Substitutions in a nanobody designed against a Bdellovibrio Mrr domain protein

The target was a type IV Mrr restriction endonuclease domain-containing protein from Bdellovibrio.

Target sequence: MVVLPLWREGLFMVQFLLSTLLSVSAAQAKDIRPLFDALADSGARYEIVGTVCEQVAKLNLEQDYPAPDYYVVTGIYYGNKKHVIGELDVVVFKSSDNKAVLVGEVKCWTNLSSARSKAMDQRQRFKAALSNGGGLIMGCTSQQTGCSFSKKNFKAVEKFVSISQDGGEKRGFDMTLGYSLEEMMVLREQLMQCQQRGECERP

Starting nanobody sequence: DVQLQASGGGSVQAGGSLRLSCVASQNISGINWLGWYRQVPGSQRERVALIVKDRPVYAGSVEGRFTISRDNAKNSIYLQMNNLKPEDSAVYYCRAKDKNDYWGQGTQVTVSS

Predicted starting complex, target first:
Amino acid sequence: MVVLPLWREGLFMVQFLLSTLLSVSAAQAKDIRPLFDALADSGARYEIVGTVCEQVAKLNLEQDYPAPDYYVVTGIYYGNKKHVIGELDVVVFKSSDNKAVLVGEVKCWTNLSSARSKAMDQRQRFKAALSNGGGLIMGCTSQQTGCSFSKKNFKAVEKFVSISQDGGEKRGFDMTLGYSLEEMMVLREQLMQCQQRGECERP
Amino acid sequence: DVQLQASGGGSVQAGGSLRLSCVASQNISGINWLGWYRQVPGSQRERVALIVKDRPVYAGSVEGRFTISRDNAKNSIYLQMNNLKPEDSAVYYCRAKDKNDYWGQGTQVTVSS
């Protein structure tokens, strides 16, 4: 009869340790499946590290600036006849007159202070390019029809914003994506692997 | 040139079932990318289900409720839709892609509560 108490104590210790380990492993990861489904046919170049965050920024902005009244473009080059000067990561246009209402710089960096500084440098570089008297040549980084923009499209921009993964507000970012850097990198990897398998649209 | 003809849409109450069919004008046995997409007015077309070679892939919103299949002998792609919800209401388009990208004309699905 004495042997039963010892076995019960041994089983209790094992069950307690398993419960503790399961509790620690119950992380609060957000569900990224809806982002994957929305981006599976994007055809974007997810091998470029920043692309996933630009695409998620586009999805978020489309909630605030819905079609058909607005449209969102990622990756607009600008420069002169000799050189590309910079790139706009995301731009919201009003459909009625094709005028930009929001220009955003999107950064998903480990070092958010450095990312914020880069976003501000990019913003100031673009504002300077708009203010100069010289011609400005603009185009899209991806193959798409109707990508014809000029300074005229940007004369009345209402907002210039910086956008980061979650946590960037503490470092002076204007907006966040609503997801952590880890969640964005998992999404990126899933989209890249899906493209490699031929199950997602490729560039 | 492949033409796709979608059919099988209609109106059904929530919880009901529908089966969509898409008939190709040519043999599709060599086409490795076949799928169904849907679009609600004012929104972008979204993926519902895909076959790559013989592997089905589903959007999270339909997994477990919808089944995509192909019948090469009939040059057809099917979407069996069970436990339909009002949010499944859309125009459904079939797609076949090889070196070219072919789309059906769409079939309306309306699910009432």

Every structure and effect reported here came from a computer model of the interface, and none was measured.

The first trial made the substitution W33K in CDR1 of the nanobody (numbered sequentially along the chain). Trp33 lay against the target's loop residues Gly198, Glu199 and Cys200. Predicted binding was reduced, and the variant could not be placed reliably on the target. Lysine might seem suited to an acidic loop, but it probably could not replace the broad indole surface.

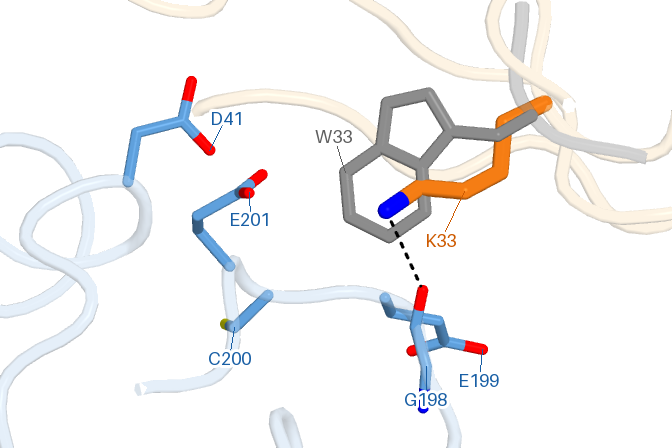
W33K near target Asp41, Gly198, Glu199, Cys200 and Glu201, with the old side chain gray, the new one orange and target residues blue. The close-ups each come from a single predicted structure, whose polar contacts are dashed; a bond that most other predictions lack is treated as absent in the text.

L50F, in CDR2, replaced a leucine that rested on target Glu199. The variant was predicted to bind far worse, and its position became uncertain. A rigid aromatic ring may not have fitted the space that leucine filled.

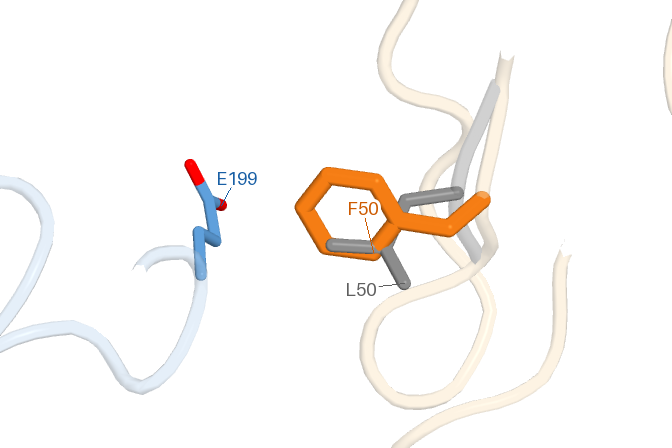
L50F laid onto the earlier design's pose, with target Glu199.

In CDR3, K97S removed a lysine that formed a salt bridge with target Glu201. The predicted effect was strongly negative. No dependable binding arrangement emerged, presumably because serine had neither the charge nor the reach to pair with the glutamate.

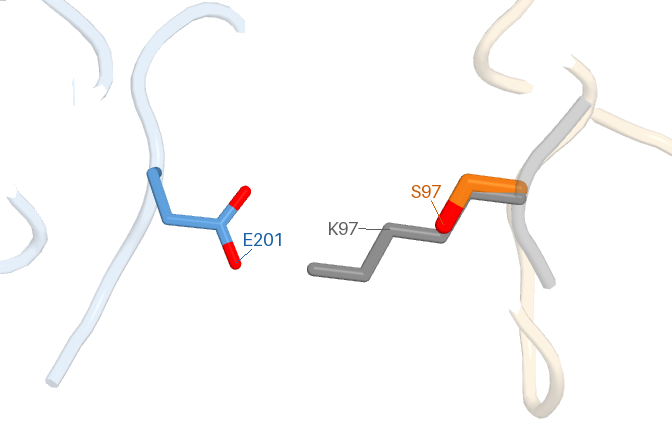
K97S laid onto the earlier design's pose, with target Glu201.

Y58S altered a CDR2 tyrosine whose backbone was hydrogen-bonded to Arg33 in a target helix. This was expected to be a much weaker binder, and the model found no convincing complex. The contact did not explain the loss, since serine has the same backbone groups.

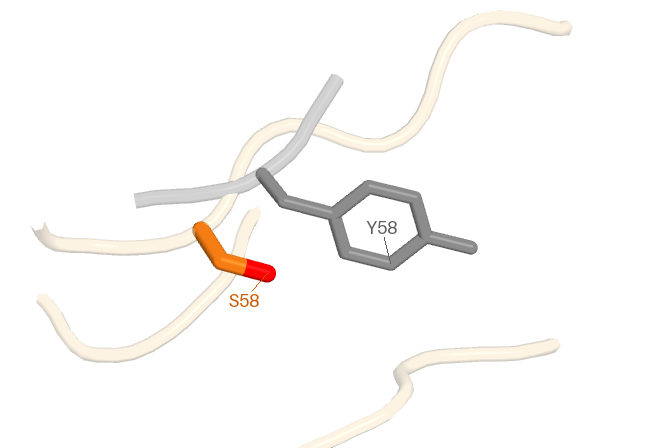
Y58S, with no target residue close enough to be drawn.

The neighboring Ala59, which only grazed target Arg33 and Asp37, was changed by A59R. Predicted binding was improved, and this variant became the working design. Arg59 packed against Asp37. Its length probably turned a marginal contact into a useful one, and its charge suited the aspartate, although no salt bridge was seen.

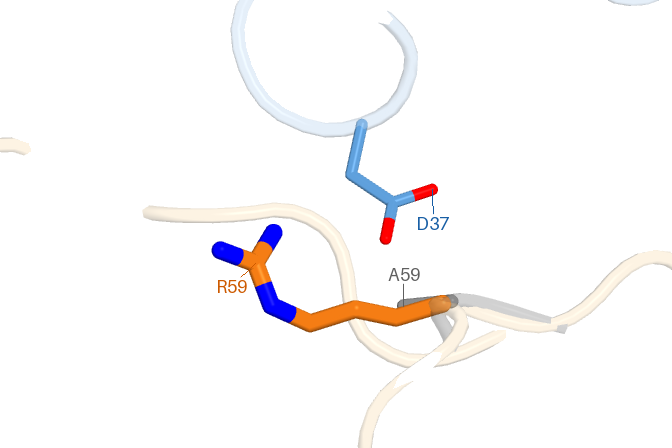
A59R with target Asp37.

The next trial made R95K in CDR3. Binder Arg95, initially paired with both Asp41 and Glu201 of the target, bridged only to Glu201 in the working design. The variant was predicted to bind worse. Lys95 held no consistent contact with the target, suggesting that charge was insufficient without arginine's longer reach and forked hydrogen-bonding tip.

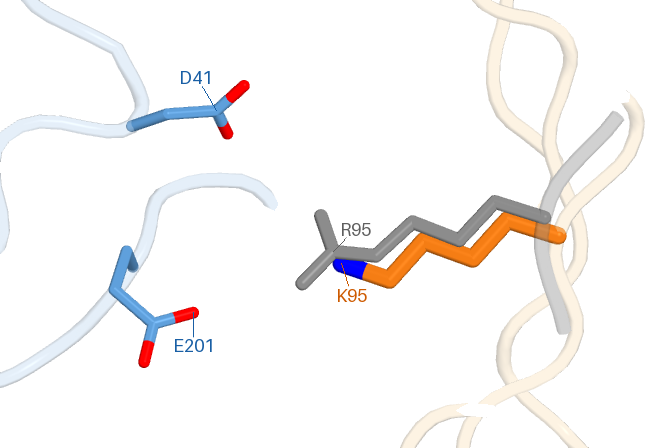
R95K with target Asp41 and Glu201.

W33D returned to the CDR1 tryptophan, which now donated a hydrogen bond to the backbone of target Gly198. Predicted binding was sharply reduced, with no reliable placement of the nanobody. As with lysine, the ring was lost, and aspartate probably added repulsion from the nearby target carboxylates.

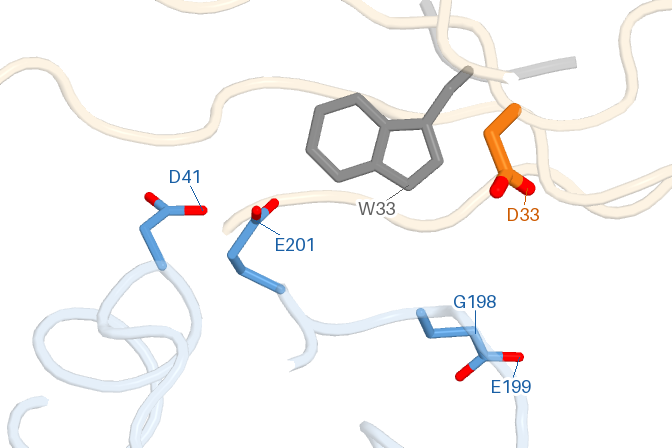
W33D with target Asp41, Gly198, Glu199 and Glu201.

R59H exchanged the arginine lying against target Asp37 for histidine. The predicted effect was large and negative, and the complex was poorly defined. Histidine, like the original alanine, is shorter than arginine and largely uncharged, so it was probably a poorer partner for the aspartate.

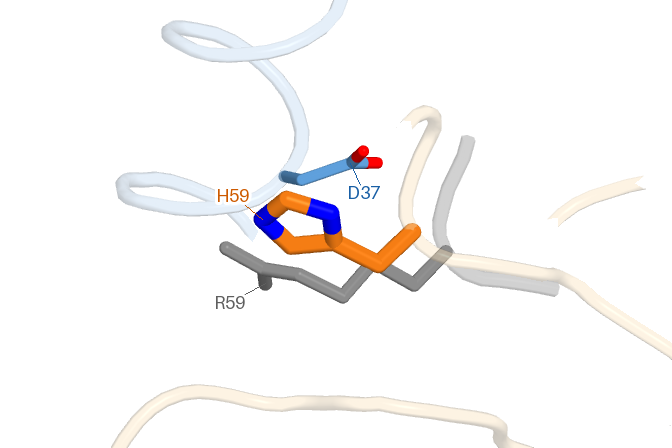
R59H with target Asp37.

V52A shortened a CDR2 valine that touched target Glu199. Predicted binding was essentially unchanged, and the working design kept valine. Ala52 still reached Glu199, while binder Trp33 gained a contact with target Glu201. The position apparently tolerated a smaller nonpolar group.

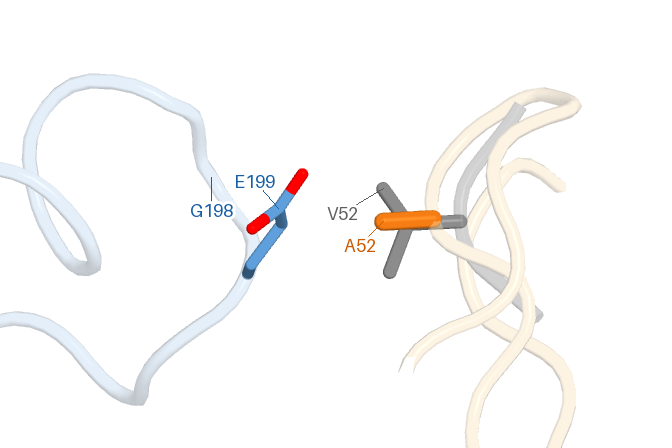
V52A with target Gly198 and Glu199.

Y58Q put glutamine in place of the tyrosine whose main chain bonded to target Arg33. The variant was predicted to bind much worse and took up no clear position. A longer polar side chain thus did no better than serine, hinting that the ring itself mattered.

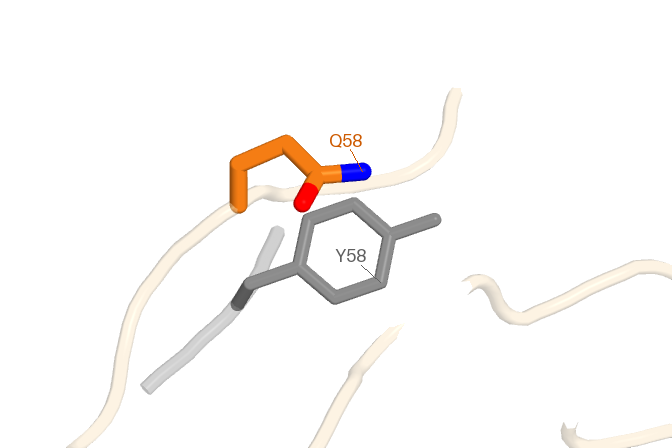
Y58Q laid onto the earlier design's pose, with no target residue close enough to be drawn.

With R95S, serine replaced the arginine paired with target Glu201. A far weaker binder was expected, and the model could not settle on a complex. The loss exceeded that with lysine, plausibly because serine gave up the charge as well as the reach.

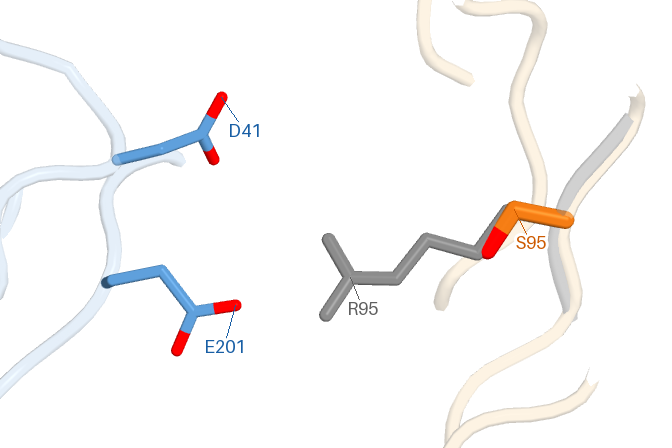
R95S laid onto the earlier design's pose, with target Asp41 and Glu201.

V57A trimmed another CDR2 valine in contact with target Glu199. Here the predicted effect was negative. Ala57 made no lasting contact with the target, so this position, unlike position 52, seemed to need more than a methyl group to reach the glutamate.

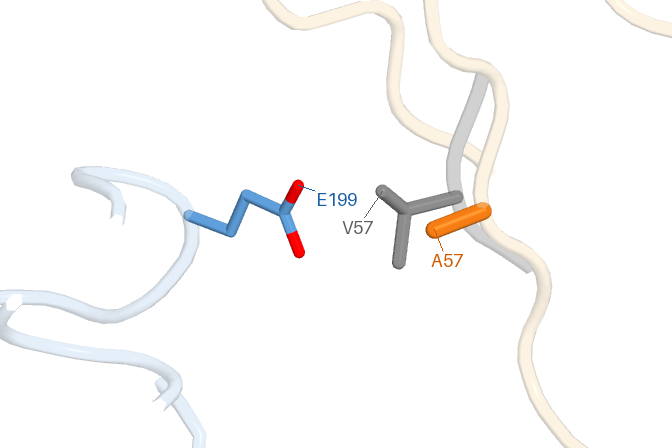
V57A with target Glu199.

K97N placed asparagine where lysine formed its salt bridge to target Glu201. Predicted binding was greatly reduced, and the nanobody's placement was doubtful. Both asparagine and serine can form hydrogen bonds, so the results pointed to a need for a long, positively charged side chain.

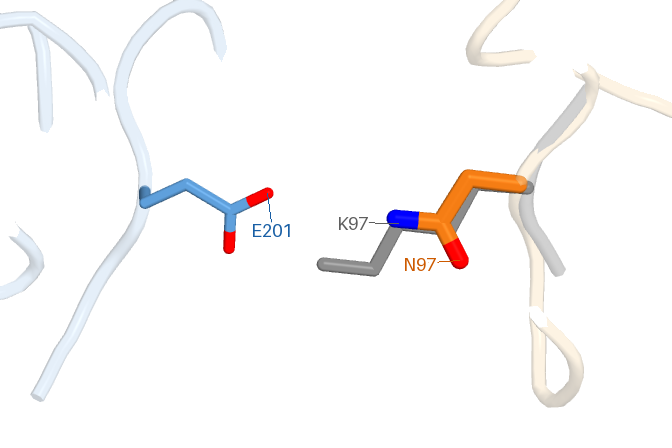
K97N laid onto the earlier design's pose, with target Glu201.

Y58V tested a branched, nonpolar residue at the site of the backbone hydrogen bond to target Arg33. This variant was expected to be a much weaker binder, again without a credible complex. Hydrophobic character alone apparently could not stand in for tyrosine.

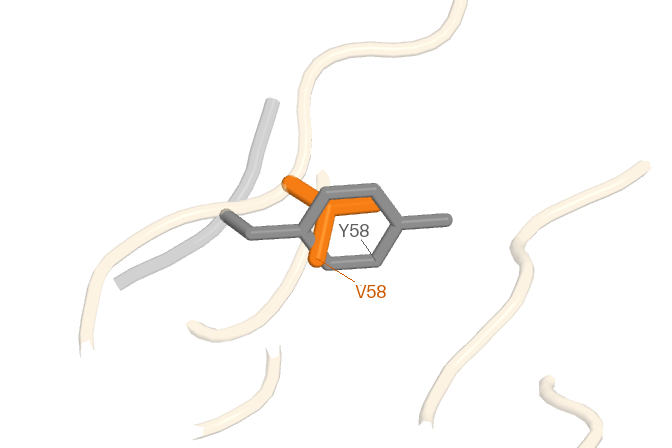
Y58V, with no target residue close enough to be drawn.

R55K changed a CDR2 arginine that formed a salt bridge with target Glu199 but also lay near the like-charged Arg197 of the target. The variant was predicted to bind better and became the working design, now A59R/R55K. Lys55 kept the salt bridge and also packed against Glu199, while framework Arg47 gained packing against target Asp41. Arg197 remained close, so a snugger fit was a likelier explanation than relief of repulsion.

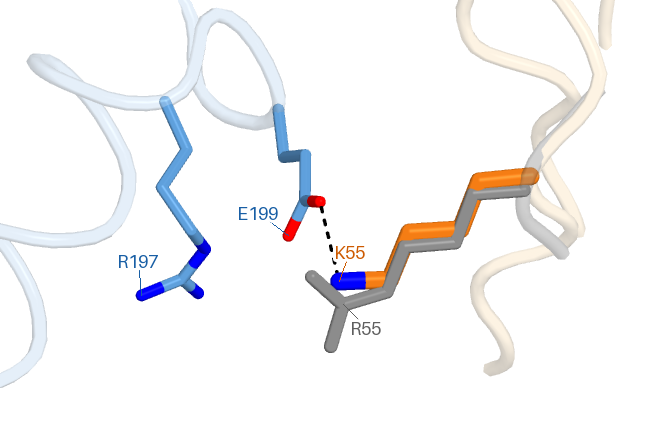
R55K with target Arg197 and Glu199.

Y58R introduced arginine at the tyrosine whose backbone met target Arg33. The predicted effect was strongly negative, and no trustworthy arrangement was found. Since small, polar, nonpolar and charged replacements had all fared badly, the tyrosine ring may have supported the local shape of the nanobody, although the target contacts could not establish this.

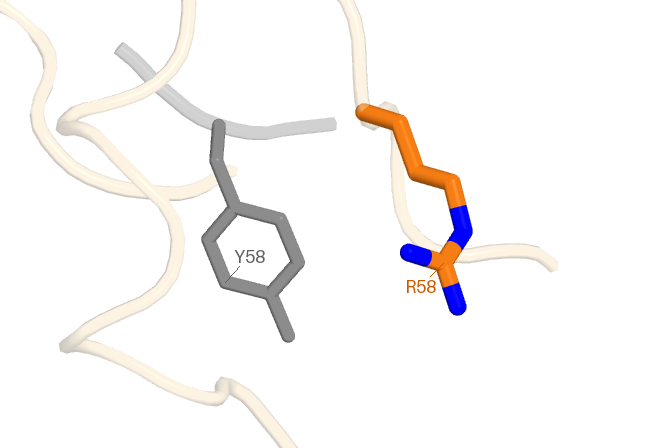
Y58R laid onto the earlier design's pose, with no target residue close enough to be drawn.

L50G removed the leucine side chain that lay on target Glu199. The variant was predicted to bind far worse. Gly50 had no persistent target contact, and binder Trp33 and Arg47 lost their packing against target Gly198 and Asp41, respectively. Together with the phenylalanine result, this suggested that position 50 needed a side chain of about leucine's size and shape, partly to support its neighbors.

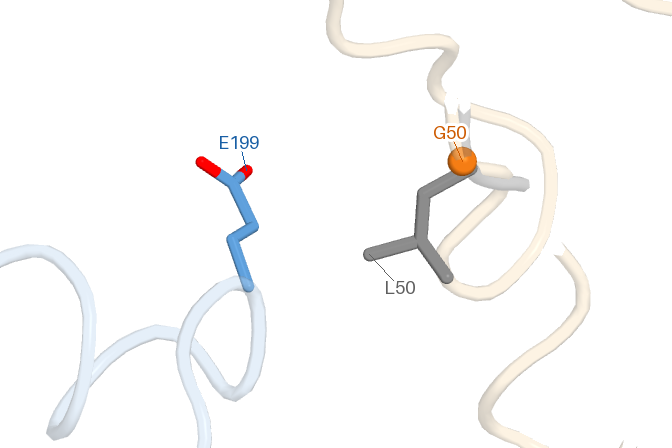
L50G with target Glu199.

V52I added one carbon to the valine at position 52, which touched target Glu199. Predicted binding was improved, and the substitution joined the working design. Ile52 stayed on Glu199, binder Trp33 shifted its packing from target Gly198 to Glu201, and Arg47 gained contact with target Ala40. Framework Tyr37 lost both its hydrogen bond and its packing with target Asp41. The larger side chain may have seated the interface slightly differently. The Trp33 contact with Glu201 was unlikely to explain the gain alone, since it had also appeared with alanine.

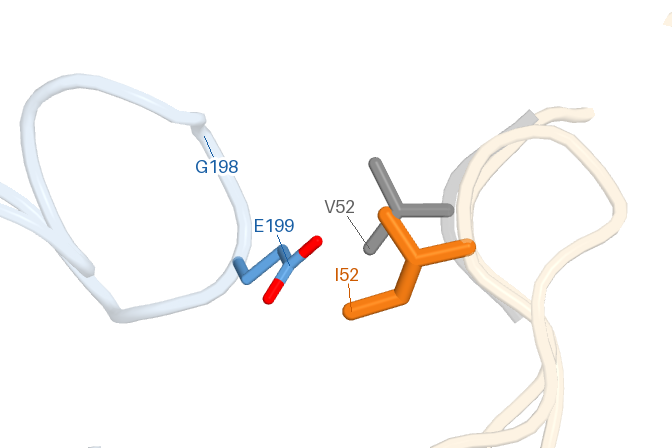
V52I with target Gly198 and Glu199.

The best design overall was A59R/R55K/V52I, with all three substitutions in CDR2. It was predicted to bind far better than the starting nanobody, and its interface was modelled with confidence.

Final nanobody sequence: DVQLQASGGGSVQAGGSLRLSCVASQNISGINWLGWYRQVPGSQRERVALIIKDKPVYRGSVEGRFTISRDNAKNSIYLQMNNLKPEDSAVYYCRAKDKNDYWGQGTQVTVSS

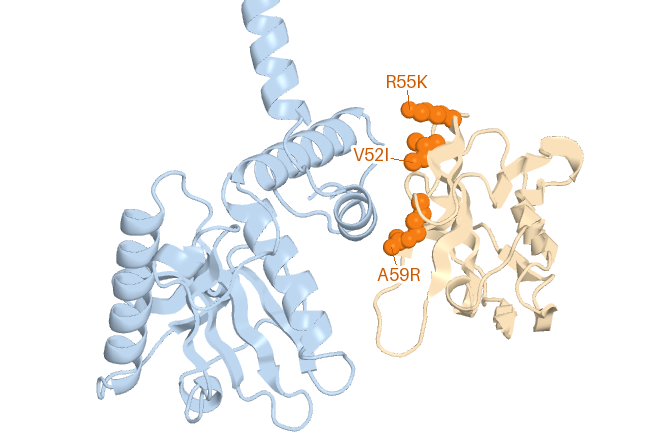
The whole final complex, with the target pale blue, the binder pale orange and the side chains that differ from the start as orange spheres.

The predictions favored a binder that met the target's acidic Gly198 to Glu201 loop with both positive charge and close packing. Glu201 was best served by arginine at binder position 95 and lysine at 97, and Glu199 by lysine at 55 and isoleucine at 52. Tryptophan was preferred at binder position 33, across the loop. Leucine at 50 and valine at 57 also remained preferable to their replacements, although neither held a steady target contact in the final model.

Toward the target's helix, the predictions favored arginine at binder position 59, against Asp37, and tyrosine at 58, whose backbone bonded to Arg33. Other final contacts were never tested by substitution. Binder Arg47 paired with Asp41 and bonded to the Glu199 backbone, Lys53 bonded to the Arg197 backbone, the Gly60 backbone bonded to Asp37, and Glu63 paired with Arg33.

The changes to avoid were neutral residues at binder positions 59, 95 and 97, charged replacements for Trp33, a much larger or smaller residue at 50, a smaller one at 57, and loss of the Tyr58 ring. Arginine and lysine were not interchangeable, as the same swap improved predicted binding at position 55 and reduced it at 95.